# Editing a nanobody against the DrtA carrier domain

The target is the carrier domain of the low-reducing polyketide synthase DrtA from *Aspergillus calidoustus*.

Target sequence: ALTEAAIELFQSQLLRMLRLDEPIKANKPLSAYGMDSLSAVKLRNWVEKSFSVTFAVFEILGANGLQALCSKLITRL

Starting nanobody, numbered sequentially along the chain: QVQLVESGGGLVQAGGSLRLSCAASGSFSLILSMGWYRQAPGKQRELVAAIFIASPPDYADSVKGRFTLSRDNAKNTVYLQMNSLKPEDTAVYYCNVVSRSTYWGQGTQVTVSS

Predicted complex (target, then binder):
């Protein structure tokens, strides 16, 4: 499904951005993997550049995982 | 359903160029991303270049200025022009298309000799 495909794209981006050893789990908070205000701004900018969708930084920091965030992305495309 | 047809790759001397192509055929509802990843022996697969819904293309830092990703929207084909190749670029290069599912090509070997 589109949401699951988007989750895979975000996992790949976050692996690079956060310099992780393994992809993040889709249902765990992003903060558990070291997401902070600076990395949230970077993710927001990447999303806007890549998909023309704007997330607020608080949406990213408060997201209950990639499942929720990517569902919002698909809705806003 | 989606079919990916890869071409390009091979052996080239350092400083040389190669052009990879990947034609995606079939019915798509929405393409989220098209691009290329690579994997060297013993390393994790890494993004090389991708085009998402919006422009411009995103590139790995190690290839910026040397590789150019382009897309022919009429043919759903992406091209990776690889210039100024280095031995460090040696890897299997995989075409990637992300839509309702994630599709991967079978991979093509690029070998850059010094």
């Amino acid at each position: 499904a589109l949401t699951e495909a988007a989750i895979e794209l975000f996992q790949s981006q976050l692996l690079r951005m956060l310099r992780l050893d393994e992809p993040i789990k889709a249902n765990k908070p992003l903060s558990a993997y070291g997401m902070d205000s600076l990395s949230a701004v970077k993710l927001r900018n990447w999303v806007e550049k890549s998909f023309s969708v704007t997330f607020a930084v608080f949406e990213i920091l408060g997201a209950n995982g990639l499942q929720a965030l990517c569902s919002k992305l698909i809705t806003r495309l | 359903q989606v079919q990916l047809v890869e071409s390009g790759g091979g052996l080239v001397q350092a400083g040389g160029s190669l052009r990879l192509s990947c034609a995606a055929s079939g019915s798509f509802s929405l393409i989220l991303s098209m691009g290329w990843y690579r994997q060297a022996p013993g390393k994790q697969r890494e993004l090389v270049a991708a085009i998402f819904i919006a422009s411009p293309p995103d590139y790995a830092d190690s290839v910026k200025g040397r590789f150019t990703l382009s897309r022919d929207n009429a043919k759903n084909t992406v091209y990776l022009q690889m210039n100024s190749l280095k031995p460090e670029d040696t890897a299997v290069y995989y075409c990637n298309v992300v839509s309702r599912s994630t599709y991967w090509g079978q991979g093509t070997q690029v070998t850059v000799s010094s």

All structures and binding effects described here are computed, not measured.

## F52Y/R100S

The binder's F52, in CDR2, rests against target L9, W46, S50 and F51. Its R100, in CDR3, touches target L2 and shares a backbone hydrogen bond with target A1. The variant is predicted to bind more strongly than the starting nanobody and becomes the working design.

Y52 keeps the same neighbours, while S100 keeps the backbone bond and leans on target A1 instead of L2. Either the added ring hydroxyl or the removal of a long, charged side chain may help.

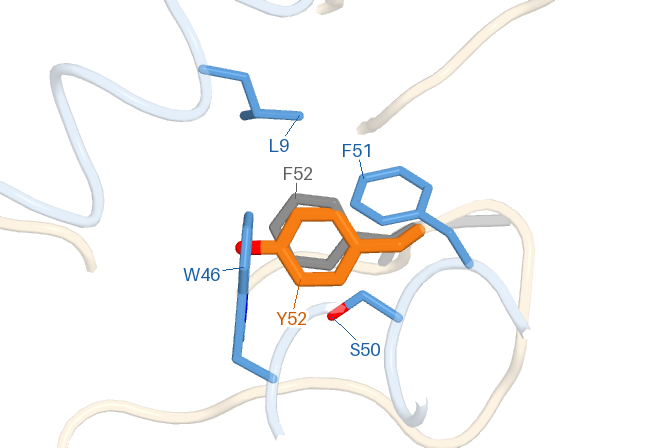
F52Y among target L9, W46, S50 and F51, with the old side chain gray, the new one orange and target residues blue. Only one of the repeated predictions is pictured each time, with dashes for its possible hydrogen bonds; the text goes by what most predictions agree on, which may be fewer bonds.

## F28L/S29G

In the binder's CDR1, F28 has no lasting target contact and S29 only grazes target L2. With F28L/S29G, predicted binding improves, and both edits are kept.

Neither new residue settles against the target, and binder L30 loses contact with target L2, so the contacts do not explain the gain.

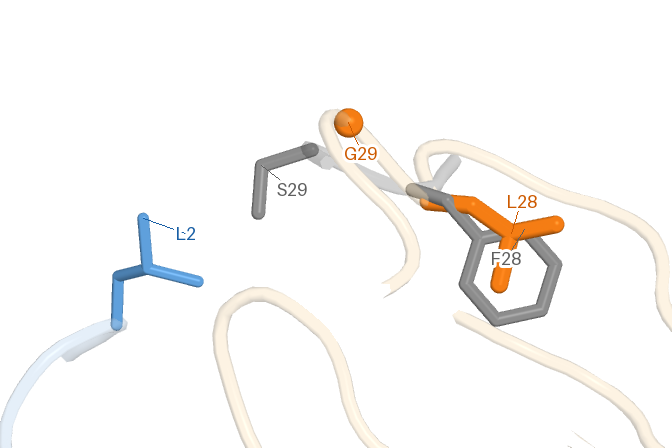
F28L and S29G near target L2.

## L32Y/S100F

Binder L32, in CDR1, lies against target L2 and A6, and binder S100 bonds to the backbone of target A1. If both become aromatic, predicted binding drops sharply, so the working design stands.

No reliable pose emerges. The rings may be too bulky to fit beside the target's first helix.

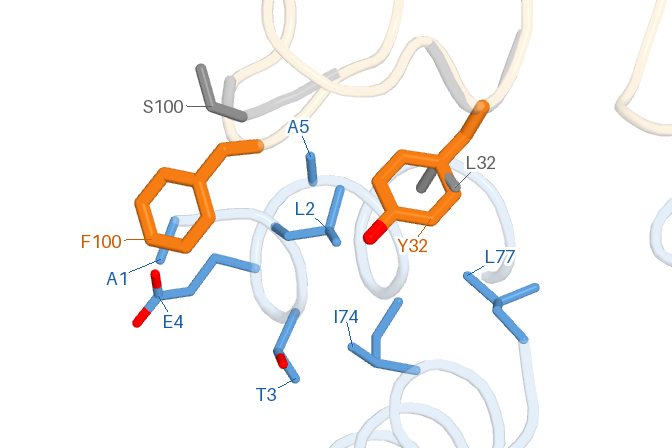
L32Y/S100F laid onto the working design's pose, near target A1, L2, A5 and L77.

## I53L/S101R

Binder I53, in CDR2, pairs its backbone with target S50 and touches target F51 and L77. Binder S101 brushes target A5. The variant is modelled to engage the target about as tightly as the working design and is not adopted.

Both new residues reproduce the old contacts, suggesting that either aliphatic isomer suits this hydrophobic patch.

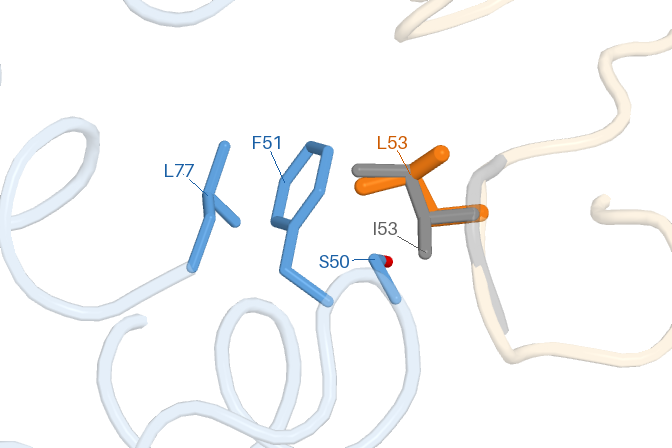
I53L beside target S50, F51 and L77.

## L32F/Y52F/S101A

Binder L32 touches target L2 and A6, binder Y52 meets target L9, W46, S50 and F51, and binder S101 skims target A5. Together the edits seem to hurt predicted binding badly, and they are dropped.

The variant has no dependable pose. A ring at position 32 is again a suspect, although the lost tyrosine hydroxyl may contribute.

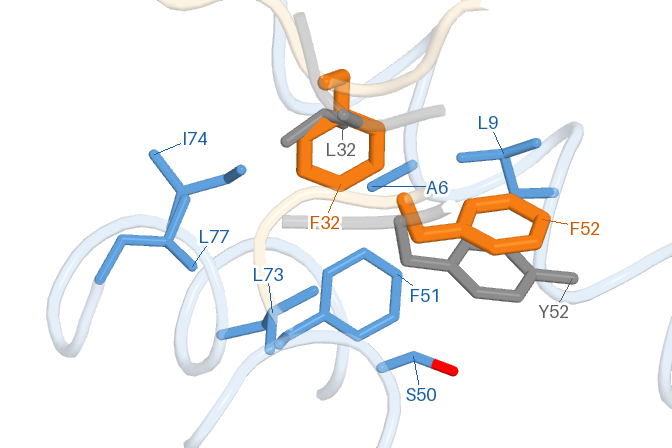
L32F and Y52F with target A6, L9, S50 and F51.

## S33M/P56A/D58E

Binder S33 touches target L9, binder P56 rests on target K49, and binder D58 only grazes target Q13, R16, W46 and K49. Carrying these edits, the nanobody is expected to bind better and becomes the working design.

E58 hydrogen-bonds to target W46, M33 stays on target L9, and A56 eases away from target K49. Binder L32 gains target A5 and L9, although binder Y37 loses a hydrogen bond to target S12. Glutamate's longer reach and fuller hydrophobic cover of the helix are both plausible causes.

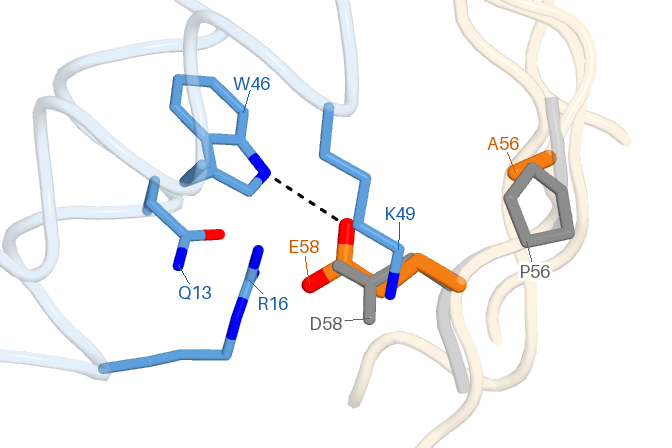
D58E and P56A with target Q13, R16, W46 and K49.

## S55G/T102S

Binder S55, in CDR2, makes no persistent contact, while T102, in CDR3, hydrogen-bonds to target E8. The variant is predicted to bind more strongly than the working design and replaces it.

S102 preserves that bond and G55 remains free of the target. Binder Y52 and I53 lose contact with target F51 and L77, respectively. The contacts leave the gain unexplained, though glycine may relax the CDR2 turn.

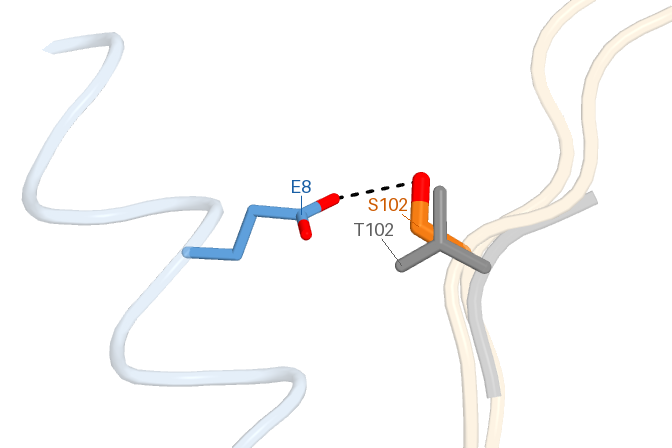
T102S beside target E8.

## Y52P/A54V/S100L

Binder Y52 touches target L9, W46 and S50. Binder A54 sits against target S50 and F51, with a backbone bond to the former, and binder S100 bonds to target A1. With these edits, computed binding weakens greatly, and none is kept.

No trustworthy pose is found. Proline removes both an aromatic ring and a backbone NH, which could disrupt CDR2, but its effect is not isolated.

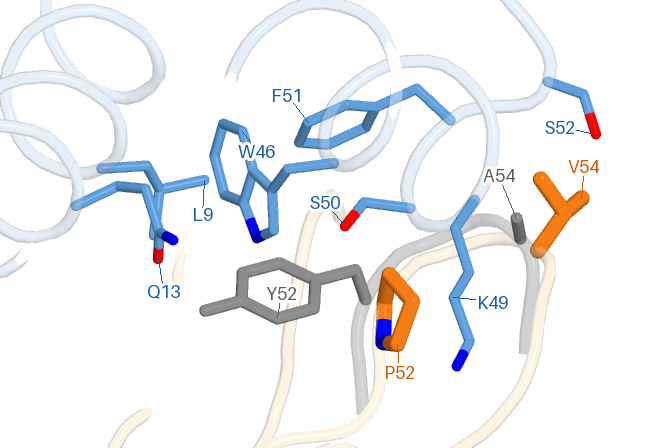
Y52P and A54V with target L9, W46, S50 and F51.

## V98P/S99A/S102G

In the binder's CDR3, V98 covers target A5 and L9, S99 brushes target L2 and A5, and S102 bonds to target E8. If all three are changed, predicted binding goes down, so the working design stays.

P98 retains valine's contacts, and the A99 backbone bonds to target E8 as G102 lets go. Despite some gains elsewhere, the backbone bonds to target S50 and A1 disappear, suggesting that the altered loop seats the binder less well.

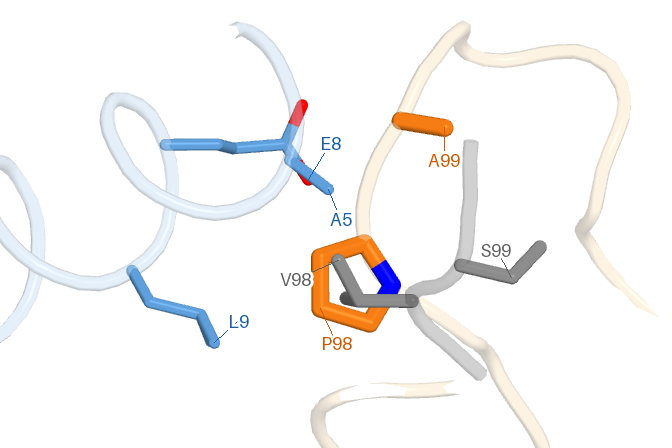
V98P and S99A with target A5, E8 and L9.

## L30W/E58S/V98D

Binder L30 touches target L2, binder E58 bonds to target W46, and binder V98 covers target A5 and L9. The variant is modelled to engage the target far less tightly than the working design and is set aside.

Its pose is uncertain. A carboxylate against a hydrophobic helix face is probably costly, and tryptophan's bulk and serine's short reach may add to the loss.

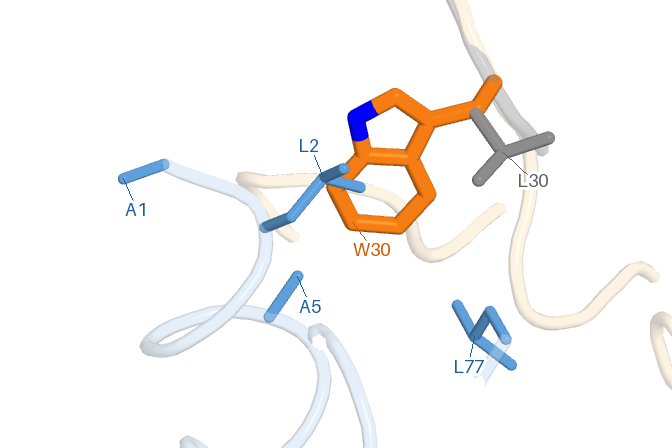
L30W laid onto the working design's pose, near target A1, L2, A5 and L77.

## Y52F/I53N

Binder Y52 meets target L9, W46 and S50, while binder I53 touches target F51 and bonds to target S50. The pair seems to hurt predicted binding and is not retained.

F52 loses target L9, whereas N53 keeps both of isoleucine's contacts. A polar amide probably suits target F51 poorly, and the missing hydroxyl may also matter.

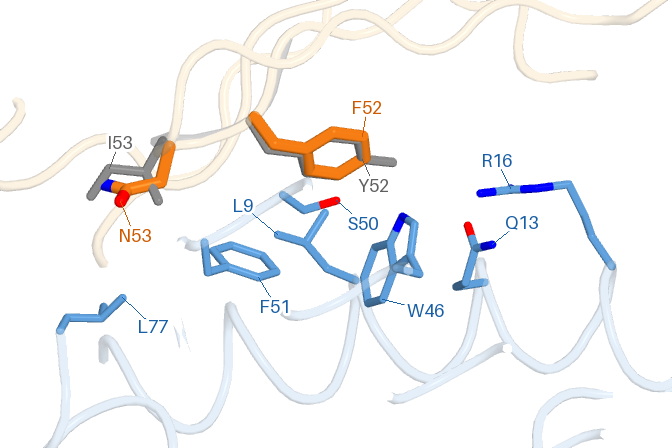
Y52F/I53N with target L9, W46, S50 and F51.

## L30Y/Y52F

Binder L30 rests on target L2, and binder Y52 on target L9, W46 and S50. Carrying both edits, the nanobody is expected to bind far worse than the working design, which is unchanged.

Y30 adds target L77 to the old contacts and F52 adds target F51, so lost contacts are not the explanation. Every return to F52 so far accompanies a decline, though always alongside other edits.

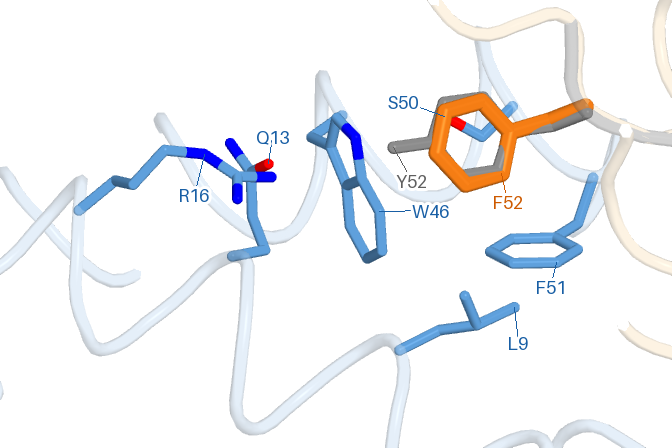
Y52F with target L9, W46, S50 and F51.

## L32R/S100D

Binder L32 now spans target L2, A5, A6 and L9, and binder S100 holds its backbone bond to target A1. The variant is predicted to bind much less strongly than the working design and is discarded.

No convincing pose results. Arginine would bring a charge into a nonpolar patch, a likely penalty, while aspartate's share is unknown.

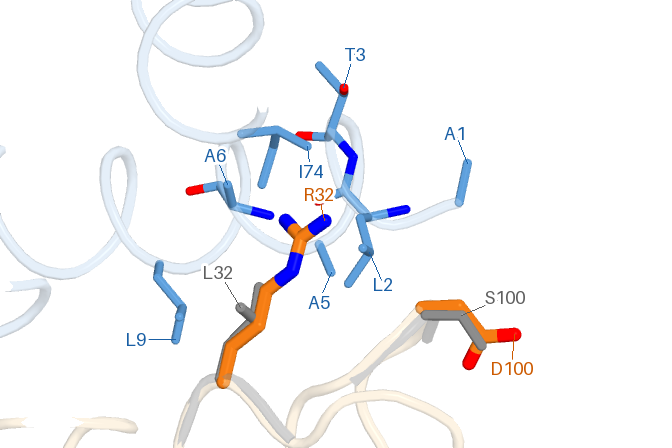
L32R/S100D laid onto the working design's pose, near target A1, L2, A5, A6 and L9.

## L30F/A54V

Binder L30 touches target L2, and binder A54 lies against target S50 and F51. With L30F/A54V, modelled binding weakens, and neither edit is kept.

F30 trades target L2 for L77, while V54 keeps alanine's backbone bond and contacts and also reaches target S52. The ring may fit poorly at the start of the helix, or valine may crowd the backbone pairing.

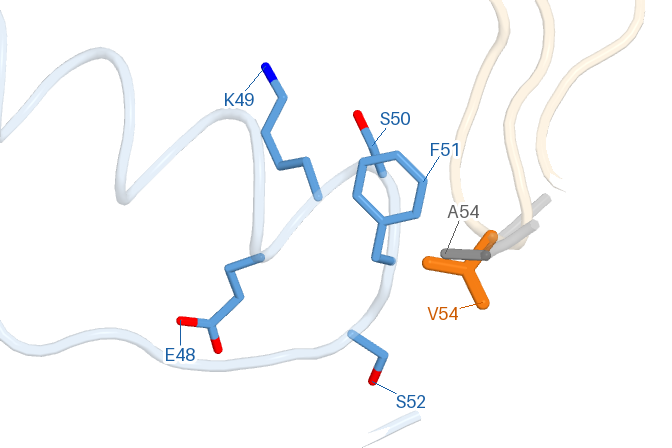
A54V beside target S50, F51 and S52.

## Y52S/S100K

Binder Y52 covers target L9, W46 and S50, and binder S100 bonds to target A1. If these edits are made, predicted binding falls steeply, so the working design remains.

K100 keeps its backbone bond. S52 hydrogen-bonds to the backbone of target S50 but leaves target L9 and W46, and binder I53 loses its own backbone bond. A small polar side chain apparently cannot replace the ring's broad surface.

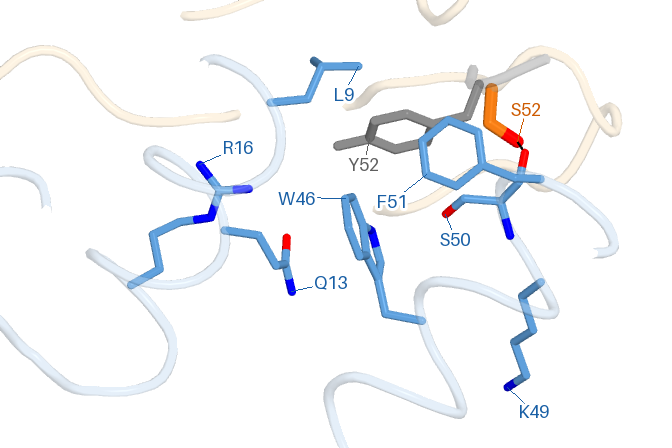
Y52S with target L9, W46, S50 and F51.

## L30I/I53L/P57I

Binder L30 touches target L2, binder I53 meets target S50 and F51, and binder P57 has no stable contact. The variant is computed to engage the target more tightly and becomes the working design.

I30 stays on target L2, L53 adds target L77, and I57 makes no lasting contact. Binder L32 gains target F51, and binder E58 forms a salt bridge with target R16. Since I53L is neutral when paired with S101R, the gain may come from the other edits, perhaps because removing proline frees neighbouring E58.

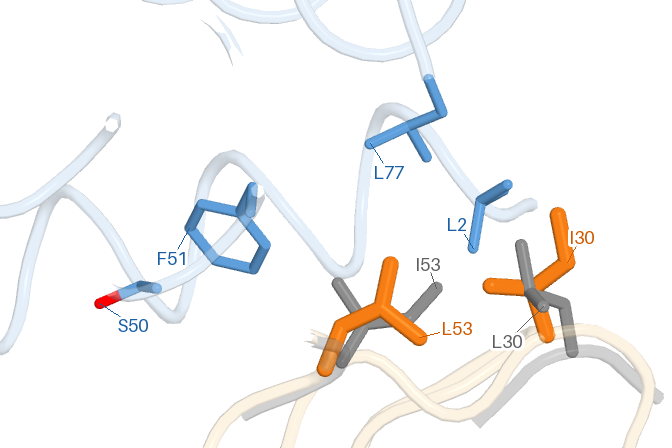
L30I and I53L with target L2, S50, F51 and L77.

## A56D/V98K/S101T

Binder A56 rests on target K49, binder V98 covers target A5 and L9, and binder S101 grazes target A5. The edits seem to hurt predicted binding and are not carried forward.

The nanobody adopts a different pose. D56 forms a salt bridge with target R16, K98 forms another with target D21 and touches target L15, and T101 hydrogen-bonds to target E22. Lysine probably cannot occupy valine's nonpolar site, and the new polar pairs appear not to compensate.

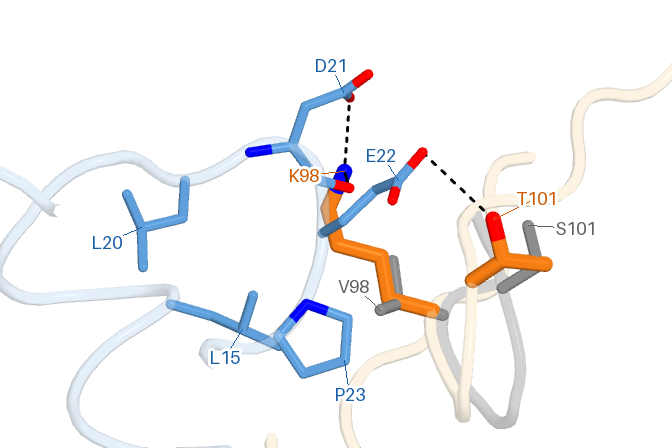
V98K and S101T near target L15, D21 and E22, with the old binder laid onto the new pose.

## What the predictions favor

The best design is the one produced by L30I/I53L/P57I, and it is predicted to bind far better than the starting nanobody. It also carries F52Y/R100S, F28L/S29G, S33M/P56A/D58E and S55G/T102S.

Final sequence: QVQLVESGGGLVQAGGSLRLSCAASGSLGIILMMGWYRQAPGKQRELVAAIYLAGAIEYADSVKGRFTLSRDNAKNTVYLQMNSLKPEDTAVYYCNVVSSSSYWGQGTQVTVSS

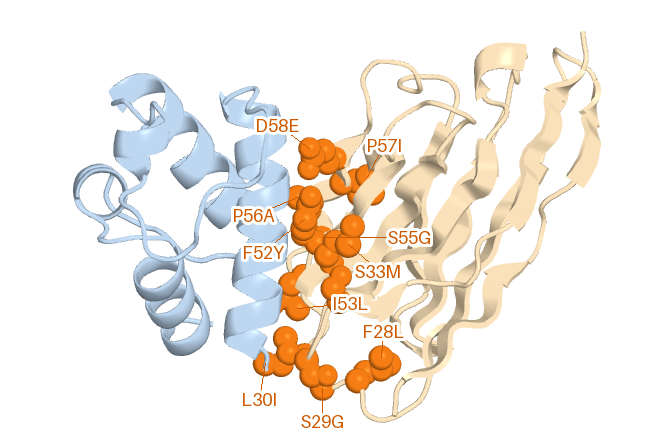
The final complex, with the target pale blue, the binder pale orange and side chains that differ from the start as orange spheres.

Because every variant combines edits, preferences at single positions are inferences. The predictions favor aliphatic side chains at binder positions 30, 32, 33 and 98, covering the helix face formed by target L2, A5, A6 and L9. In CDR2 they favor tyrosine at 52 against target W46 and S50, leucine or isoleucine at 53 against target F51, and alanine at 54, with the backbones of 53 and 54 bonded to target S50.

Around this core, they favor glutamate at binder position 58, within reach of target R16 or W46. Serine suits position 100, whose backbone holds target A1, and a hydroxyl at 102 serves target E8.

They disfavor aromatic rings at binder positions 30 and 32, charges at 32 and 98, proline at 98, and any tested replacement of Y52. A polar residue at 53 and larger ones at 54 or 100 also accompany losses. Extra contacts alone do not ensure better predicted binding.